Side-chain recognition between a nanobody and a prolamin-like domain

The surface covered by the nanobody was a patch of helices and adjoining loops on a prolamin-like domain containing protein from Cannabaceae. It offered aromatic and aliphatic side chains interspersed with charged and polar ones.

Target sequence: MEVFCLATRATAIMLMLQGVLVVTTSTAAPPPVSEFLHDCEVKIASCGKEIFLNIVKNATVTTACCHRLVFMGKPCHDGLVSHLVSLPSFKGNKAQLLAAAQRIWDYCASVPY

Starting nanobody: QVQLVESGGGLVQAGGSLRLSCAASGSTSGLFAMGWYRQAPGKQRELVAVIIGEILISYADSVEGRSTISSDNAKNTVYLQLSSLKPEDTAVYYCNAYGFPDSDGIDVDEYWGQGTQVTVSS

In silico complex, binder last:
Amino acid sequence: MEVFCLATRATAIMLMLQGVLVVTTSTAAPPPVSEFLHDCEVKIASCGKEIFLNIVKNATVTTACCHRLVFMGKPCHDGLVSHLVSLPSFKGNKAQLLAAAQRIWDYCASVPY
Amino acid sequence: QVQLVESGGGLVQAGGSLRLSCAASGSTSGLFAMGWYRQAPGKQRELVAVIIGEILISYADSVEGRSTISSDNAKNTVYLQLSSLKPEDTAVYYCNAYGFPDSDGIDVDEYWGQGTQVTVSS
């Protein structure tokens, strides 16, 4: 009965077929977060490890890597950190890690170019 | 506790390729970053490549374009593919990992393998 299928898929057509609704189908949606984060990774280049070790071990971050972090930008920084703390392998304190990530951002944003 | 075991080192001719493997065992559920360092005779240990959180990949400038790091998360194994090898790539290659202990903080434990020798002959 097409009507029943449509009702099930009407939720789906409000949002689409198949995959669908969407209509808002997943294909109509903005690019996935992982694509954005991949672009962020490219911008941070080799400095990602320095930033990570500052956050989790208080290791120093070089001026060059602070400049790279600021060049990458805050939306990227926040997005990468948020993604990392949502991974199943993350076993630490999320609030503390987010706070440490904000502190290194603030520090690096203040470093003279 | 986590144990890291490297394999795949050996003698290779210049221009050749080699794939290193590092398998992690033990309490691996908190492993968050894995990577490779190398130490040539008379030099300081240097980063080669690292994966952080399954998506963030960093390479040292000296190997960018000639190396690829990858992981098999189901096996807790990280690989380093080295290509276009030069005598300057001769070193002991060490696997390194960071893991979160089951704690309420953000500090991590640091783990190192015993190293595997890579020798590139001309």

All structures and binding outcomes described here were computed predictions, and none was measured experimentally. Numbering ran sequentially along each chain, without an antibody scheme. Every change was made in the binder, and each mutant was compared with the baseline, the best design up to that point.

1. Gly30Ser/Phe100Met scored far below the starting design. Phe100, in CDR3, had rested against target Val56, Phe90 and Lys91, whereas methionine kept only Phe90. A flexible chain probably covered this patch less well than a broad ring. In CDR1, Gly30 had grazed the target and serine made no lasting contact, while binder Phe32 lost target Ser89 and Phe90. The two effects could not be separated.

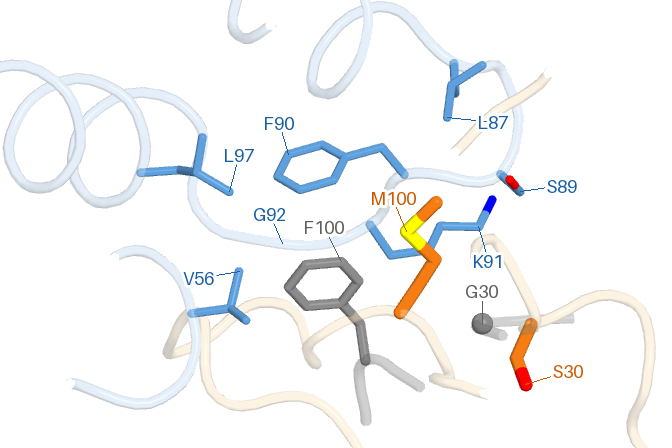
Phe100Met and Gly30Ser near target Val56, Ser89, Phe90 and Lys91, with old side chains gray, new ones orange and target residues blue. Throughout, dashed lines are the polar contacts of just the one model drawn; only those that persist from model to model count as bonds in the text.

2. Leu56Ile/Ser103Tyr/Asp104Glu ranked worse than the baseline. Leu56, in CDR2, had lain against target Glu41 and Leu80, but isoleucine reached only Leu80. In CDR3, Asp104 had hydrogen-bonded to target Asn93, and the longer glutamate merely brushed it. Tyrosine at 103, like serine, hardly met target Lys91. The lost packing and hydrogen bonds may both have contributed.

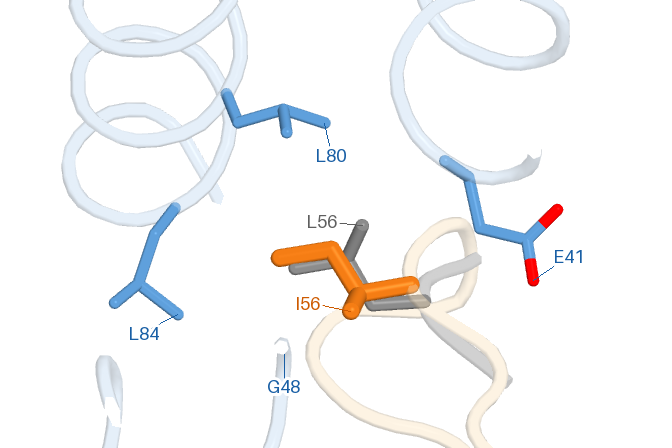
Leu56Ile beside target Glu41, Leu80 and Leu84.

3. Ala33Lys/Ser58Pro/Tyr98Ala was predicted to be severely damaging, and no reliable placement of the binder emerged. In the baseline, Ala33 of CDR1 and Tyr98 of CDR3 had both leaned on target Phe52, with Tyr98 also covering Leu53. Ser58 of CDR2 had hydrogen-bonded to the backbone of target Ala45. A charge beside a hydrophobic patch, a missing hydroxyl and a missing ring were all plausible causes.

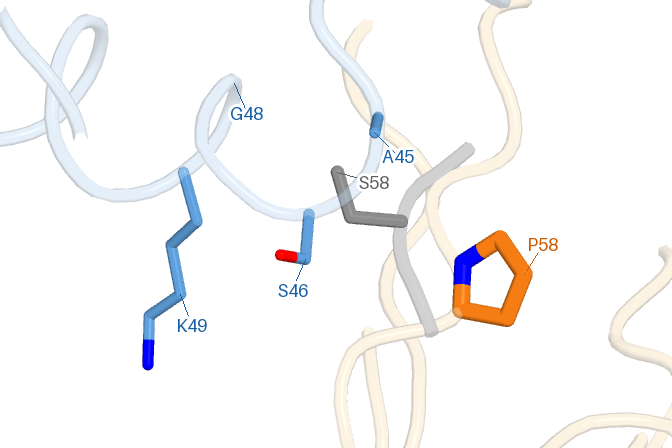
Ser58Pro, laid onto the earlier design's pose, near target Ala45, Ser46 and Lys49.

4. Tyr98Glu/Gly105Asn/Asp107Leu, all in CDR3, was inferior by the score. Glutamate at 98 formed a salt bridge with target Lys49 and kept Leu53, but gave up Phe52. Asn105 lacked the backbone hydrogen bond that glycine had made with target Asn93. Leucine could not reproduce the salt bridge from Asp107 to target Lys57, although binder Glu110 supplied one. The new ion pairs apparently did not repay these losses.

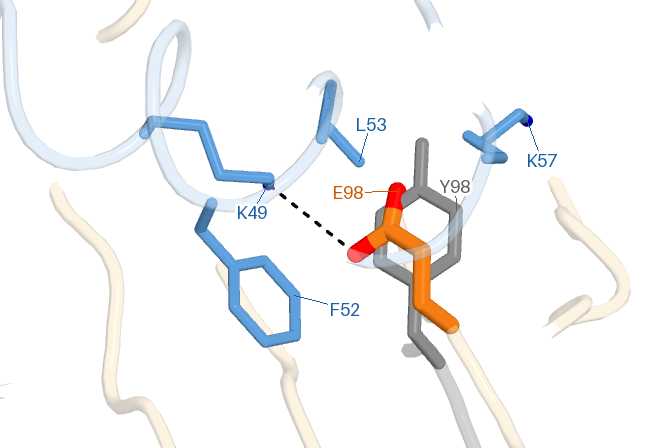
Tyr98Glu among target Lys49, Phe52, Leu53 and Lys57.

5. Ile55Leu/Pro101Gln/Asp102His scored above the baseline and replaced it. Ile55, in CDR2, had contacted target His83, and leucine, which branches farther from the backbone, reached Leu37 as well. In CDR3, position 101 still only skimmed target Lys91, and 102 had no stable partner before or after. The added packing was the visible difference, but an effect on loop shape could not be excluded.

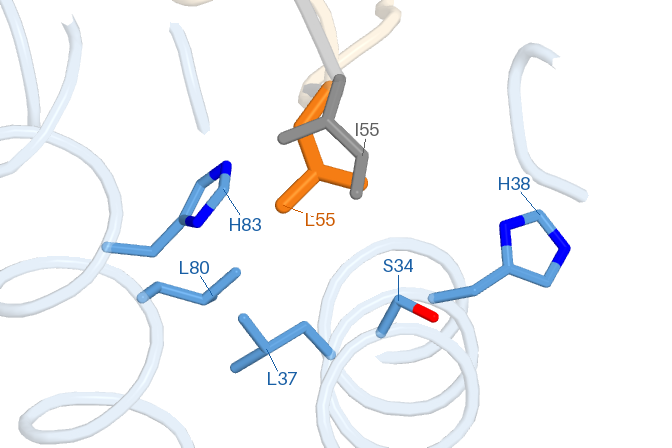
Ile55Leu beside target Leu37, Leu80 and His83.

6. Gly105Thr was predicted to be helpful and was carried forward. Threonine preserved the main-chain hydrogen bond to target Asn93, and nearby binder Ser103 gained a backbone hydrogen bond to the same residue. Because threonine permits fewer backbone conformations than glycine, it may have steadied this part of CDR3 in a shape suited to the target loop.

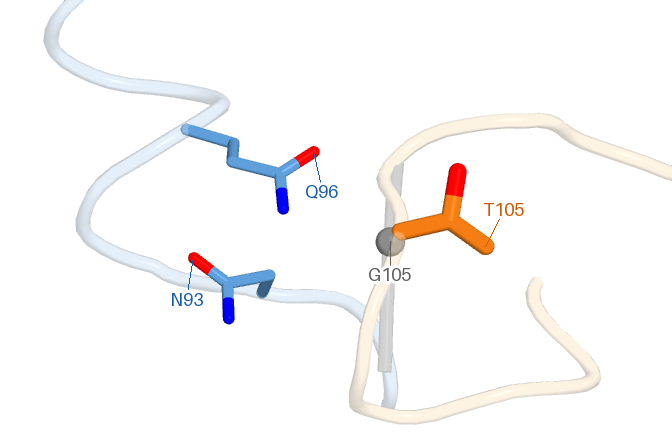
Gly105Thr next to target Asn93 and Gln96.

7. Leu56Arg/Tyr98Ile/Ser103Tyr ranked much worse than the new baseline. The binder shifted on the target, and none of the three new residues held a lasting contact. Leu56 had covered target Glu41 and Leu80, Tyr98 had spanned target Phe52, Leu53 and Lys57, and Ser103 had hydrogen-bonded to target Asn93. Arginine formed no salt bridge with Glu41 despite its complementary charge. With three separate anchors altered, no single cause could be assigned.

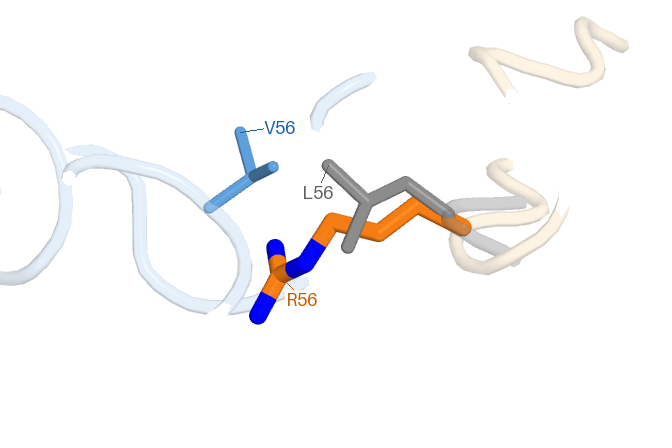
Leu56Arg with target Val56, the old binder laid onto the new pose.

8. Val50His/Ile52Tyr/Leu56Val, all in CDR2, was predicted to be very harmful. Val50 and Ile52 had both pressed against target Lys49, whose long hydrocarbon stem can serve as a nonpolar surface. Histidine hydrogen-bonded to that lysine instead, and tyrosine left it, keeping target Phe52 and adding Leu84. The shorter Val56 lost target Leu80 and scarcely reached Glu41. Binder Phe32 and Ala33 also shed contacts, suggesting that the disturbance spread to CDR1.

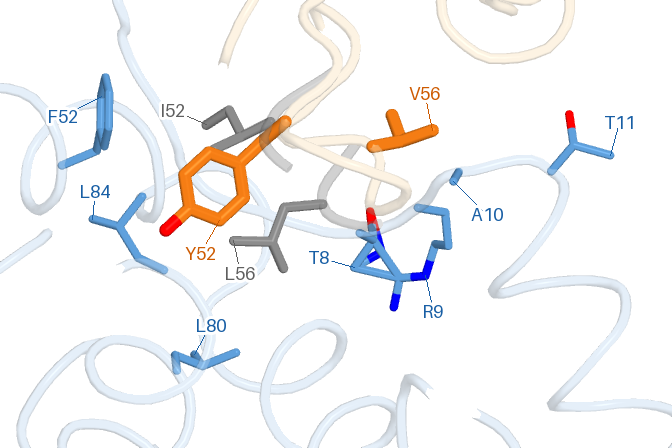
Ile52Tyr and Leu56Val with target Thr8 to Thr11, Phe52, Leu80 and Leu84, the old binder laid onto the new pose.

9. Leu55Val/Tyr98Ser/His102Asp scored well below the baseline. Leu55, which by then sat against target Leu80, gave way to a valine that only grazed target Glu41 and His83. Serine was too small to replace the Tyr98 ring over target Phe52 and Leu53, and position 102 lost its faint contacts. Binder Tyr37, in the framework, lost its hydrogen bond to target Lys49. New packing on target Ser46 and Leu84 evidently did not compensate.

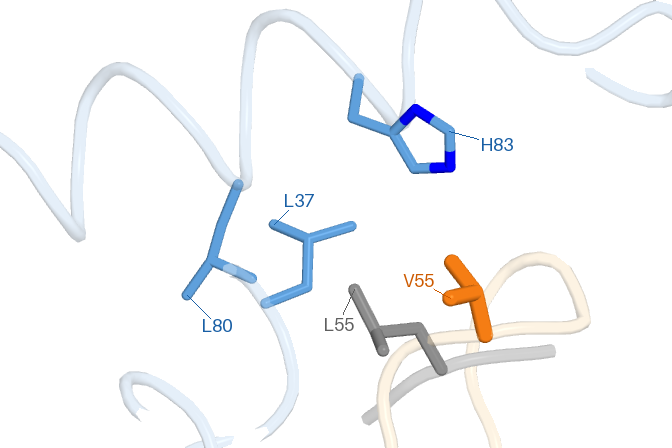
Leu55Val near target Leu37, Leu80 and His83.

10. Ile106Thr was predicted to be highly damaging on its own. This CDR3 isoleucine had nestled among target Ile55, Asn93, Gln96 and Leu97, and threonine retained only the last two. Binder Ser103 also lost a hydrogen bond to Asn93, although binder Val108 gained one to target Lys57. Both side chains branch at the beta carbon, so the penalty probably reflected lost bulk and a hydroxyl placed in a largely nonpolar site.

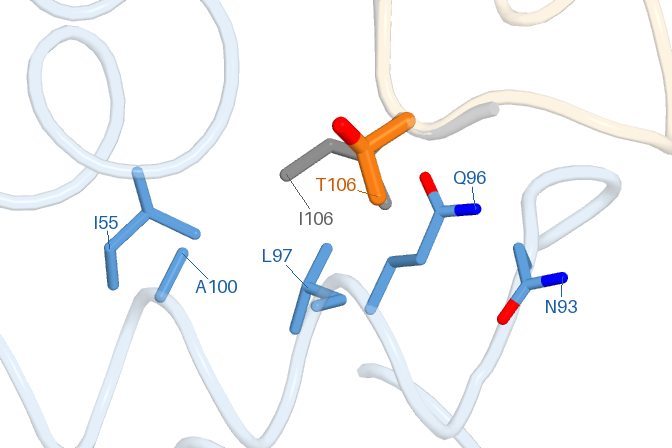
Ile106Thr among target Ile55, Asn93, Gln96 and Leu97.

11. Leu56Phe/Ser58Ile/Phe100Val was far inferior by the score, and its binding position could not be modelled with confidence. The changes enlarged the residue on target Glu41 and Leu80, removed the hydroxyl that bonded to the backbone of target Ala45 and Ser46, and shrank the side chain covering target Val56 and Phe90 through Gly92. Any of these might have spoiled the fit.

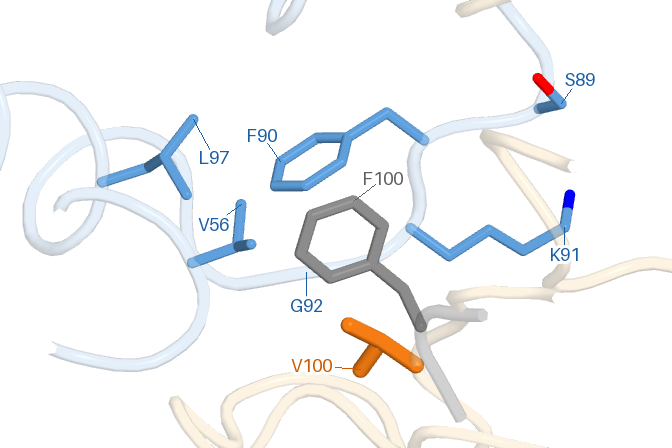
Phe100Val near target Val56, Phe90, Lys91 and Gly92.

12. Asp109Glu was predicted to be harmless, ranking about level with the baseline, and was not retained. Neither acid made a lasting contact with the target from this CDR3 position, so an extra methylene with the same charge presumably had little to disturb.

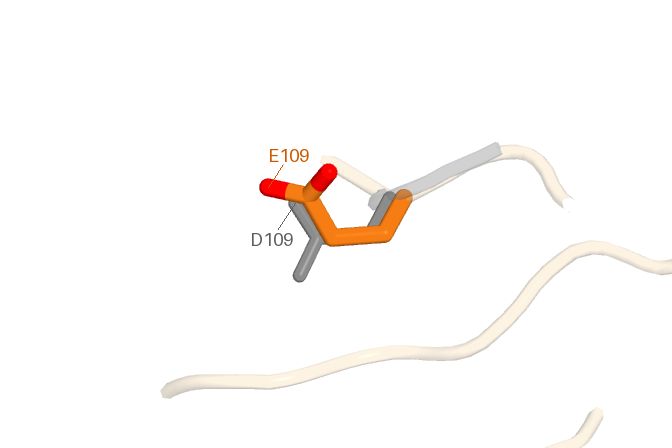
Asp109Glu, with no target residue close enough to be drawn.

13. Tyr59Thr/Gly99Val was superior by the score and became the baseline. Tyr59, in CDR2, had only brushed target Ser46, whereas Thr59 made a backbone hydrogen bond to it. Position 99 had no stable target contact as glycine or valine, so any effect there was probably through the shape of CDR3. The gain came although binder Ala33 left target Phe52 and binder Ser103 lost one bond to target Asn93. Neither change was tested alone.

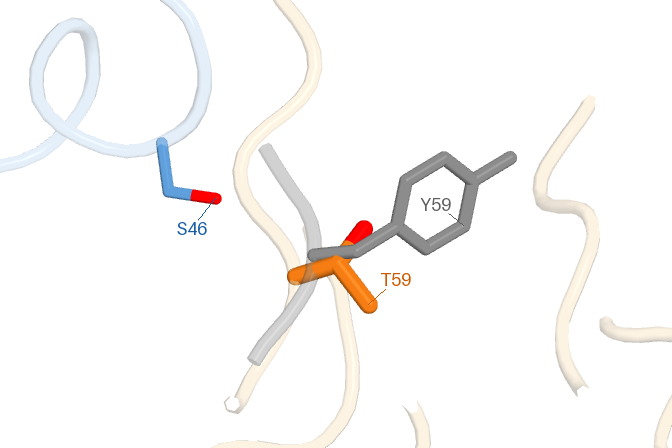
Tyr59Thr beside target Ser46.

14. Gly30Met/Tyr98Leu/Asp107Ile ranked far worse. Met30 gained packing on target Lys91, Leu98 kept the tyrosine's contacts with target Phe52 and Leu53, and position 107 still only skimmed target Val56. These local contacts did not explain the result. The binder as a whole shifted, however, gaining some contacts while parting its Phe32, Ile52 and Ser58 from target Leu87, Lys49 and Ser46, respectively.

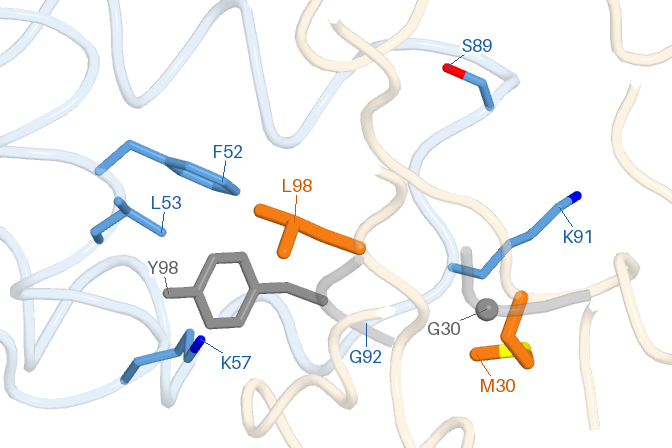
Tyr98Leu and Gly30Met near target Phe52, Leu53, Ser89 and Lys91.

15. Ser58Thr/Phe100Met was predicted to be harmful. Threonine lay against target Ser46 and Lys49 but lacked the serine's hydrogen bonds to their backbone, and neighboring binder Thr59 lost its bond too. Methionine held target Phe90 and Lys91 but released Gly92 and, as in the first mutant, Val56. A restored salt bridge from binder Asp107 to target Lys57 did not appear to offset this.

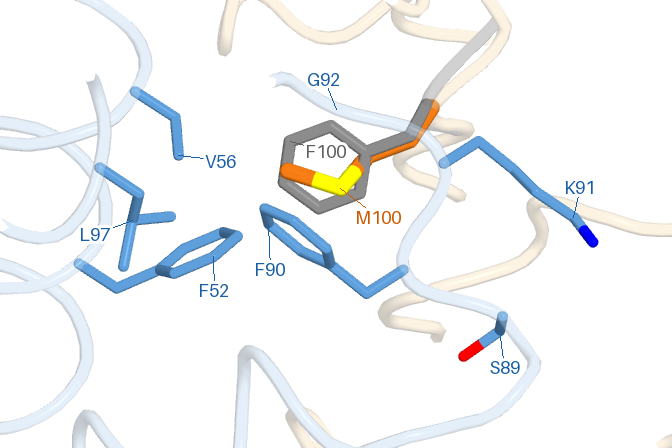
Phe100Met near target Val56, Phe90, Lys91 and Gly92.

16. Phe100Tyr/Ile106Phe/Asp107Glu scored far below the baseline. Tyr100 kept the target loop from Phe90 to Gly92 but lost target Val56, which Glu107 now contacted. Phe106 reached target Ala100 and gave up Asn93. Binder Thr59, Ser103 and Asp104 lost backbone hydrogen bonds to target Ser46, Asn93 and Gln96, respectively. The larger side chains may have pushed CDR3 out of register.

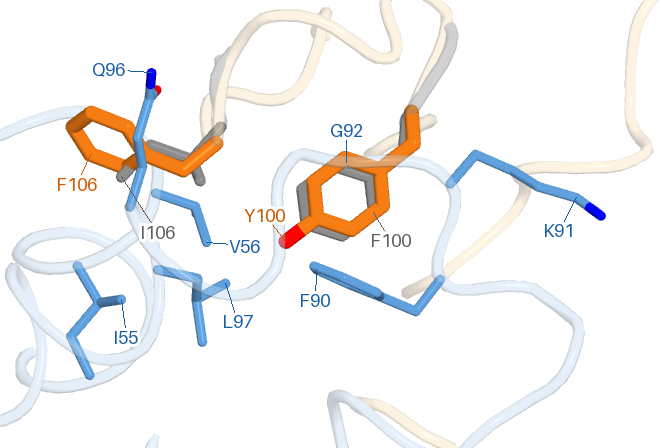
Phe100Tyr and Ile106Phe among target Ile55, Val56, Phe90, Gln96, Leu97 and Ala100.

The best design was mutant 13, carrying Ile55Leu/Tyr59Thr/Gly99Val/Pro101Gln/Asp102His/Gly105Thr. It ranked far better than the start, and its interface was predicted with confidence.

Final nanobody: QVQLVESGGGLVQAGGSLRLSCAASGSTSGLFAMGWYRQAPGKQRELVAVIIGELLISTADSVEGRSTISSDNAKNTVYLQLSSLKPEDTAVYYCNAYVFQHSDTIDVDEYWGQGTQVTVSS

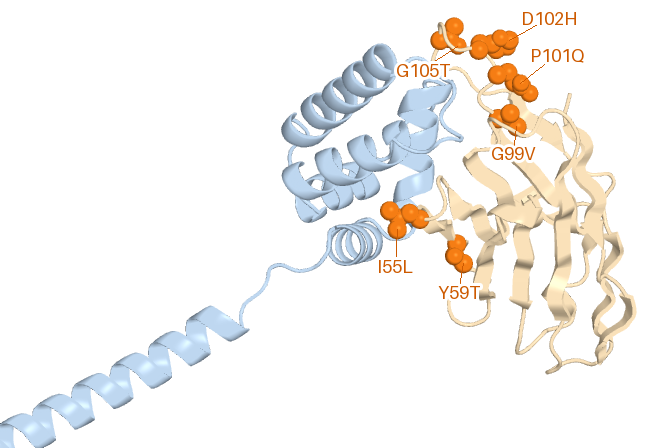
The final complex, with the target pale blue, the binder pale orange and side chains that differ from the start as orange spheres.

Against this target, the predictions favored closely fitted nonpolar side chains. The clearest case was binder Ile106, beside target Ile55 and Leu97. Evidence from combined changes supported binder Tyr98 over target Phe52 and Leu53, binder Phe100 between target Val56 and Phe90, and binder leucines 55 and 56 near target Leu80. Binder Val50 and Ile52 flanked target Lys49, while binder Phe32, never varied, spread from target Phe52 to Phe90.

The favored polar contacts mostly involved backbone atoms, linking binder Ser58 and Thr59 to target Ser46, and binder Ser103 and Thr105 to target Asn93. Binder position 109 tolerated either acid. The predictions argued against shrinking, enlarging or adding polarity to the fitted nonpolar anchors, replacing the small hydroxyl side chain at binder position 58, or trading aromatic packing for a salt bridge.